The target was the lysozyme inhibitor LprI-like N-terminal domain-containing protein of Pacificitalea manganoxidans: MTTLAGLGLVWESAAFAQDLIFDPAPVEACLAEGASDPRQCIGLAAAACMEAIPGGTTTVGMGGCADRELSYWDARLNRAYGALRPHMAQMDTGNAIPGRDLPSAEIALRDMQRAWIGFRDARCAYDAAQYGGGTGANPAFLTCMMQETGEQALALEADLVR

The starting design was a 94-residue minibinder: SKVRELLEEIREIIELHRKVRKDPRYREEFNRRAERFLKELDKELGGERDFHIAIWFAEQMLKAYKKEGAALADEIEQTLRNLERMLEEELEYQ

Modelled complex:
Amino acid sequence: MTTLAGLGLVWESAAFAQDLIFDPAPVEACLAEGASDPRQCIGLAAAACMEAIPGGTTTVGMGGCADRELSYWDARLNRAYGALRPHMAQMDTGNAIPGRDLPSAEIALRDMQRAWIGFRDARCAYDAAQYGGGTGANPAFLTCMMQETGEQALALEADLVR
Amino acid sequence: SKVRELLEEIREIIELHRKVRKDPRYREEFNRRAERFLKELDKELGGERDFHIAIWFAEQMLKAYKKEGAALADEIEQTLRNLERMLEEELEYQ
């Protein structure tokens, strides 16, 4: 009789913990250095993920890693958009002139973001379609989504600090 | 033009990959030429938005191909053909 049952539990727990870890630190460190083109920082966490996880260099793993960084940028984008809305509404109130029907910055922001979502989705579907349904199509789509969403997040964040 | 030179080089690299499919002894030469090509493409066109995305993806795919080999043969070829198409369009519109 051996007591190896504890070793099996530890081994399974380590595998589970690996699947839960996504680390945005490579992106954040790159941005903190103040690169002249912050677009160069987009993708660094996905690339590190591909190197670190088992199966990260398969097309499924490449797609999964890109999807994780996409979720990171999507969260940043949604926070920046949510913060911009009340700022634009306040701008509209400050610009109001009784009796005049003036353009709304808040409506323009909403309309721009809706149009951008449509553009992003169509552009990335177009990129993926050029792979003819091969297994590279999904990671190509997610890479495009990650890059486009990261750029938009950075753009809206820049608007907040102006 | 530098774009025409890049287009000629990627066409040779795609042809070299067809040799790799038949004889894996060509794979090291393919890997060297593909890596050199992507560095030069990045230097010349990496600032262009569409090329930035495609180059990043191609670099990751080549890195994966170096590890996985024939399992990614179709994927690396599709990646190179996408870059070839982009270069053809770039040459036509510049």

The site was mostly helical. The binder's third helix laid Trp56 and Phe57 on a largely uncharged surface including target Tyr131, Pro139, Ala140, Thr143 and Met146. One end of that helix met target Arg123, Glu148 and Glu151, and the other reached target Thr57, in a loop. The fourth helix ran past target Gln130, Tyr131 and Thr135.

All structures and outcomes here were computed, not measured. Each variant was made from the best design so far, the incumbent, and compared with it.

When the binder carried valine in place of His52 and histidine in place of Phe57, its predicted affinity fell sharply. His52 had only grazed the target, whereas Phe57 had rested against target Tyr131, Pro139, Ala140 and Thr143. The variant could not be docked reliably. A polar ring on that surface was the likelier cause, although the mutations were not separated.

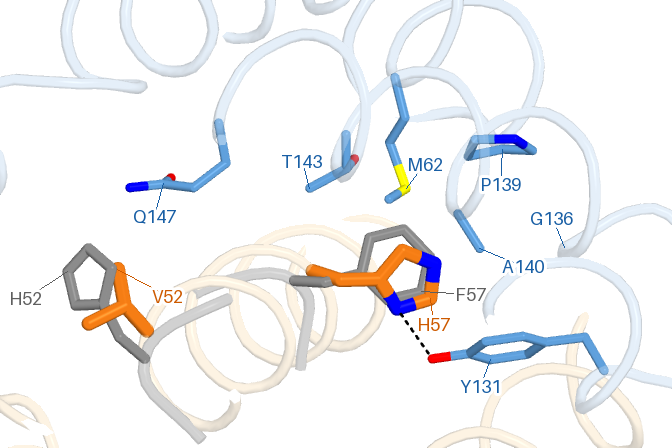
Histidine in place of Phe57 and valine in place of His52, near target Tyr131, Pro139, Thr143 and Gln147, with old side chains gray, new ones orange and target residues blue. Here and below, any dashes link polar atoms that lie close in one sampled model; the discussion ignores those that don't recur across predictions.

The variant with arginine in place of His52 and lysine in place of Asn82 was a keeper, predicted to bind better. Arg52 reached far enough for a salt bridge to target Glu151 and a hydrogen bond to target Gln147, despite the like charge of target Arg39 nearby. Lys82 retained the packing on target Tyr131, extended it to Gln130 and paired with target Asp127. Either new charge pair could have helped, and both mutations were carried forward.

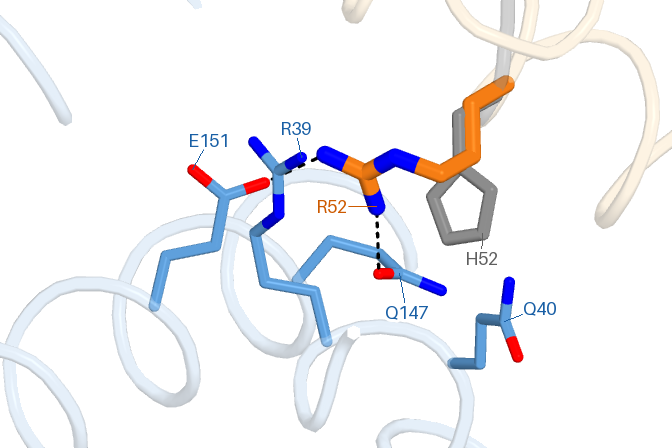
Arginine in place of His52, with target Arg39, Gln147 and Glu151.

According to the structural model, histidine in place of Arg49 with arginine in place of Glu59 increased binding, and this became the incumbent. Arg49 had paired with target Glu148 but sat close to the positive target Arg123. Histidine, largely uncharged and able to donate or accept, hydrogen-bonded to both and to target Glu151. Relief of repulsion was a plausible explanation, though position 59, which made no lasting contact either way, may have contributed indirectly.

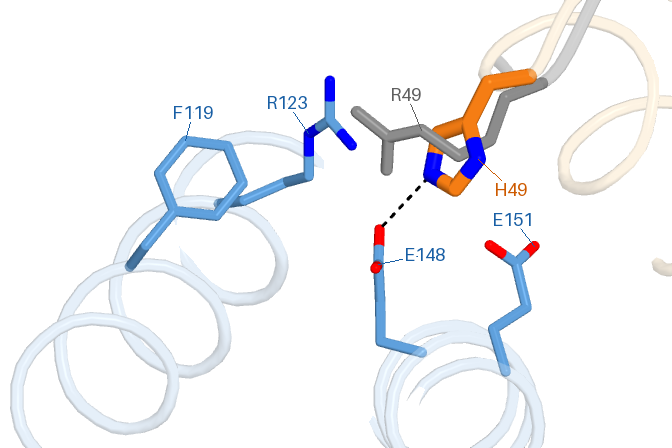
Histidine in place of Arg49, with target Arg123, Glu148 and Glu151.

With glutamine in place of both Arg52 and Arg85, predicted binding was weaker than the incumbent's. Gln52 gave up the bonds to target Gln147 and Glu151, and Gln85 lost a hydrogen bond to the backbone of target Gln130. Both shorter side chains merely brushed the target, and the cost could not be divided between them.

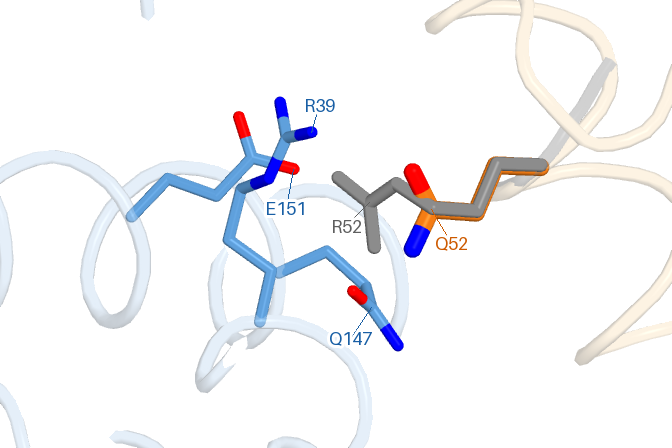
Glutamine in place of Arg52, with target Arg39, Gln147 and Glu151.

Tyrosine in place of His49, together with aspartate in place of Lys82, weakened predicted binding. The binder shifted, the larger ring moved toward target Arg39, Gln40 and Ile42, and binder Asp50 lost its salt bridge to target Arg123. Asp82 hydrogen-bonded to target Tyr131 but could not pair with the equally negative target Asp127. The new contacts apparently did not repay the lost ones.

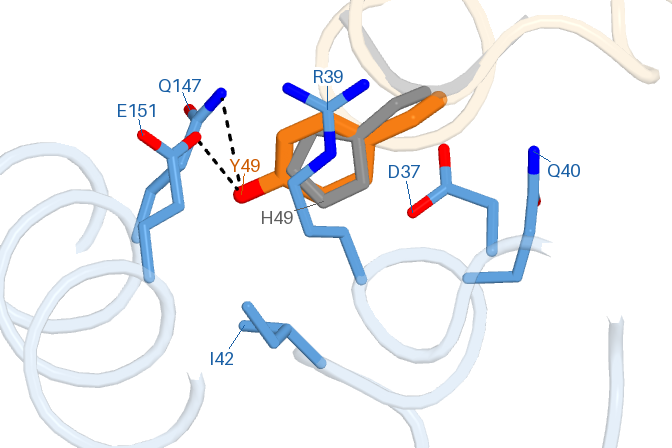
Tyrosine in place of His49, the old binder laid onto the new pose, with target Arg39, Gln40, Ile42, Gln147 and Glu151.

Given histidine in place of Arg52 and valine in place of Thr79, the binder's predicted affinity held steady, and the incumbent stayed. His52 packed on target Arg39 without bonding to Gln147 or Glu151, while Val79 settled against target Tyr131, which threonine had hardly reached. Either a gain offset a loss, or the bonds of Arg52 mattered less than they appeared to.

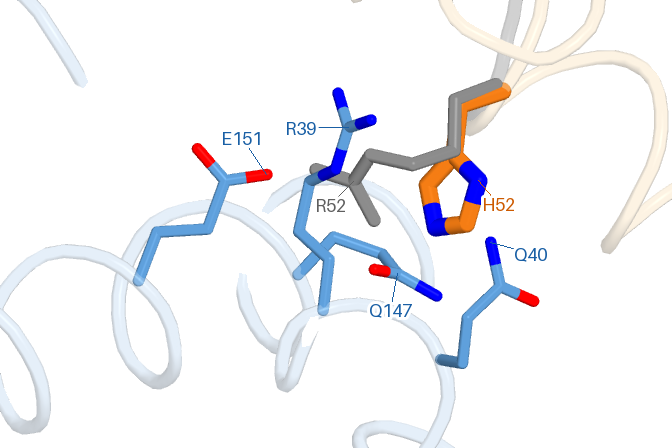
Histidine in place of Arg52, with target Arg39, Gln147 and Glu151.

The variant with proline in place of Phe57 was dropped, with far worse predicted binding. No reliable pose emerged. Proline removed the aromatic ring from the patch around target Pro139 and Ala140 and, lacking a backbone amide hydrogen, may also have distorted the helix.

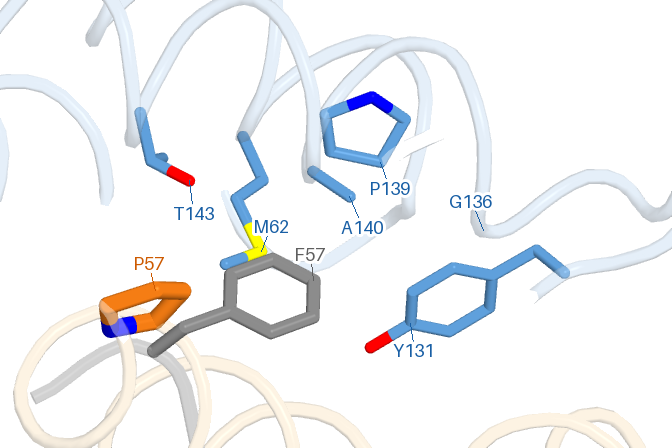
Proline in place of Phe57, with target Tyr131, Pro139, Ala140 and Thr143.

In the model, threonine in place of Arg52 with arginine in place of Lys82 greatly decreased binding. Thr52 had no lasting hold on the target. Arg82 kept the salt bridge to target Asp127 and added a hydrogen bond to target Gln130. Suspicion therefore fell on threonine, which is short and suits helices poorly; lost contacts alone hardly explained so large a fall, given the earlier histidine result.

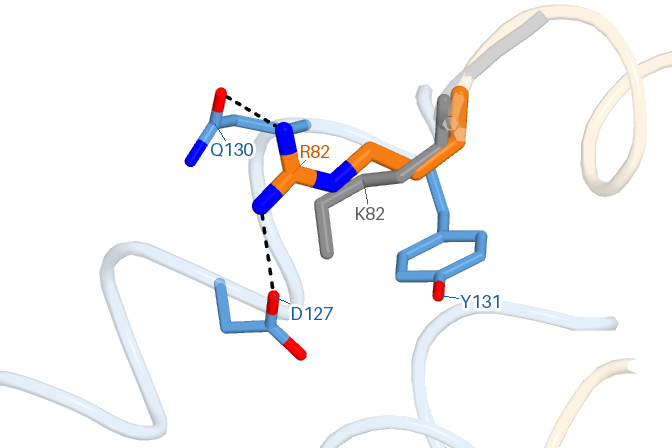
Arginine in place of Lys82, with target Asp127, Gln130 and Tyr131.

With leucine in place of Gln60 and tyrosine in place of Lys67, predicted binding about matched the incumbent's. Leu60 added target Met62 to the existing contact with Met50, and Tyr67 lay on target Thr57 as lysine had. Elsewhere, binder His49 lost its bond to target Arg123. The extra hydrophobic packing brought no net benefit, and neither mutation was kept.

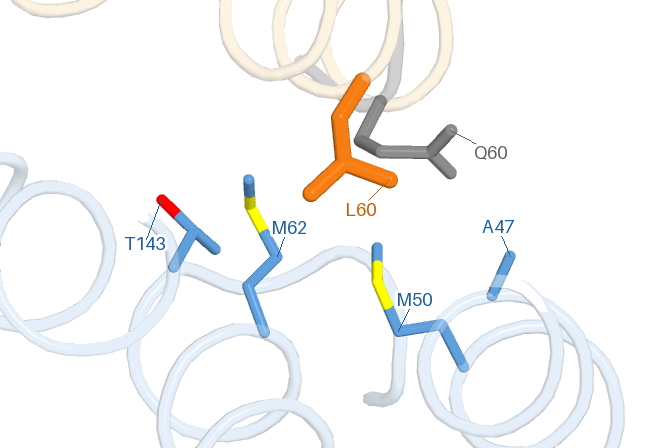
Leucine in place of Gln60, with target Met50 and Met62.

Glutamine in place of His49, along with phenylalanine in place of Leu72, severely weakened predicted binding. Gln49 reproduced histidine's hydrogen bonds to target Arg123, Glu148 and Glu151. Phe72 pressed on target Thr58 and Thr59, where leucine had only skimmed the surface, and binder Glu68 lost its hold on target Thr57. Crowding beside that loop was a possible cause, though not an isolated one.

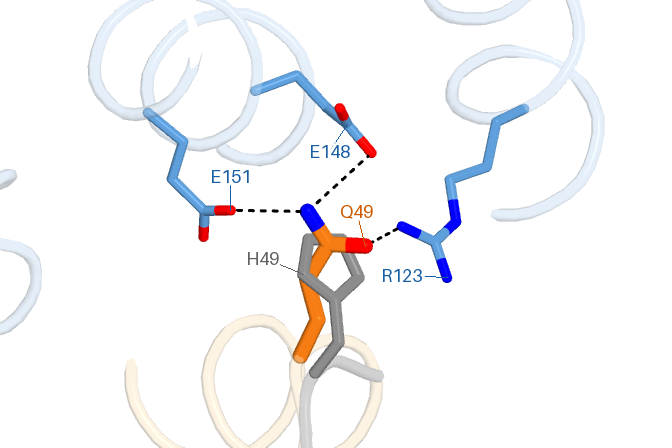
Glutamine in place of His49, with target Arg123, Glu148 and Glu151.

Once the binder carried alanine in place of Glu75, its predicted affinity rose, and the mutation was retained. The hydrogen bond from Glu75 to target Thr135 disappeared, but binder Gln78 now packed on target Gly134 and hydrogen-bonded to the backbone of target Gly136. Removing a long, charged side chain probably let the fourth helix fit this glycine-rich stretch more closely. A hydrogen bond could thus be worth giving up.

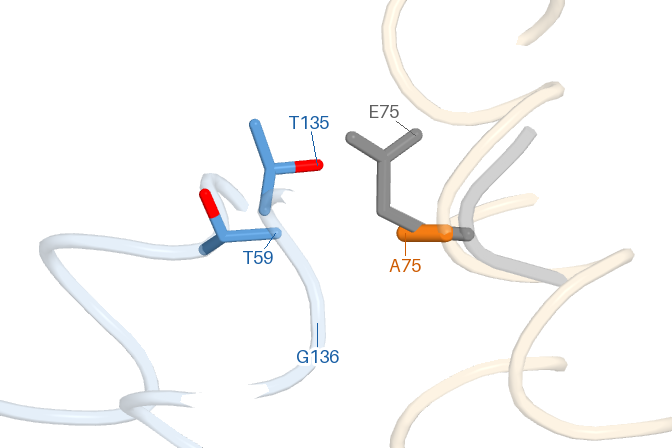
Alanine in place of Glu75, with target Thr59, Thr135 and Gly136.

The variant with tyrosine in place of Glu68 was discarded, being predicted to bind far worse. The ring packed on target Thr57 and Thr58 but did not replace glutamate's hydrogen bond to Thr57. Binder Ala64 also left that residue, and binder Gln78 lost its contacts with target Gly134 and Gly136. The added bulk seemed to disturb both helices.

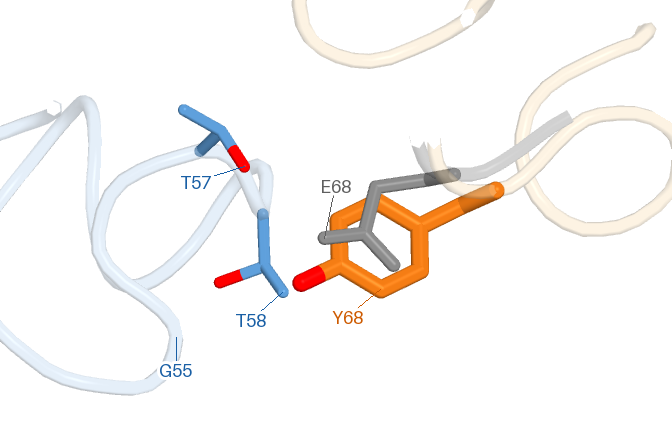
Tyrosine in place of Glu68, with target Thr57 and Thr58.

The structural model indicated that leucine in place of Phe57 with glutamate in place of Gln60 decreased binding. Leu57 reached only target Ala140, leaving Tyr131, Pro139 and Thr143 behind, which suggested that hydrophobicity without the ring's breadth was insufficient. Glu60 still packed on target Met50, though a charge there may have added to the cost.

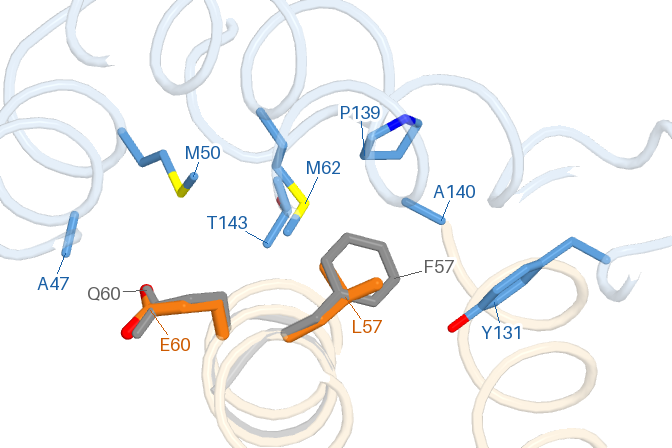
Leucine in place of Phe57 and glutamate in place of Gln60, with target Met50, Tyr131, Pro139, Ala140 and Thr143.

With serine in place of Ala64 and asparagine in place of Arg85, predicted binding was about the same, leaving the incumbent unchanged. Serine sat on target Thr57 much as alanine had, although binder Gln60 slipped off target Met50. Arg85 by then only grazed target Gln130, so shortening it probably sacrificed little.

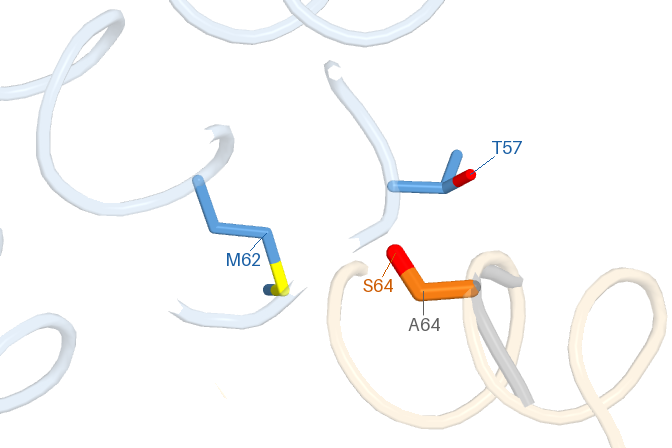
Serine in place of Ala64, with target Thr57 and Met62.

Phenylalanine in place of Gln78 greatly weakened predicted binding. The ring packed on target Gln130 and Tyr131, but left Gly134 and could not hydrogen-bond to the Gly136 backbone. Farther away, binder His49 and Asp50 both lost their bonds to target Arg123. Position 78 apparently needed a polar tip, and the disturbance spread across the interface.

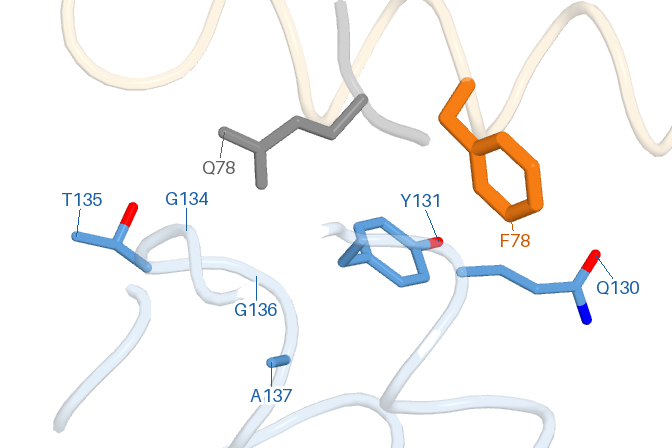
Phenylalanine in place of Gln78, with target Gln130, Tyr131, Gly134 and Gly136.

The best design overall carried His49, Arg52, Arg59, Ala75 and Lys82, and was predicted to bind far better than the start, with a confidently modelled interface: SKVRELLEEIREIIELHRKVRKDPRYREEFNRRAERFLKELDKELGGEHDFRIAIWFARQMLKAYKKEGAALADAIEQTLRKLERMLEEELEYQ

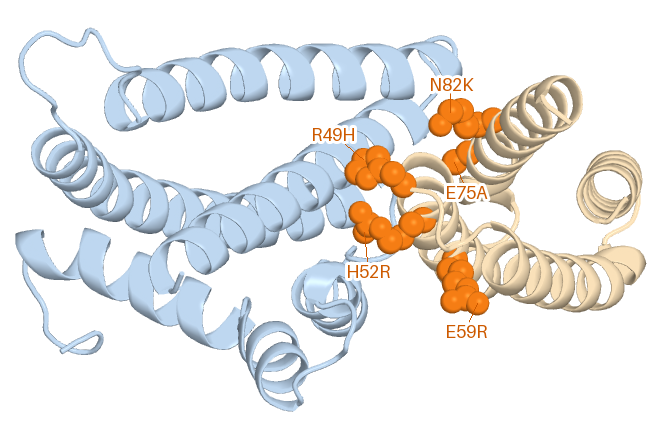
The final complex, with the target pale blue, the binder pale orange and side chains that differed from the start as orange spheres.

At the centre of the site, the predictions favored a broad aromatic ring, binder Phe57, on target Tyr131, Pro139, Ala140 and Thr143. Beside it lay Trp56, which was never varied. At the charged end they favored binder His49 among target Arg123, Glu148 and Glu151, with Asp50 paired to Arg123. Arginine suited binder position 52, with histidine tolerated alongside Val79, and lysine suited position 82, opposite target Asp127. These preferences all came from paired mutations.

The clearest evidence, from single mutations, concerned the target's loops. The predictions favored a small residue at binder position 75, glutamine at 78 for the backbone of target Gly136, and glutamate at 68 for target Thr57. They argued against proline or a smaller side chain at binder position 57, and against aromatic bulk at 68, 78 and possibly 72, where new packing came with the loss of hydrogen bonds.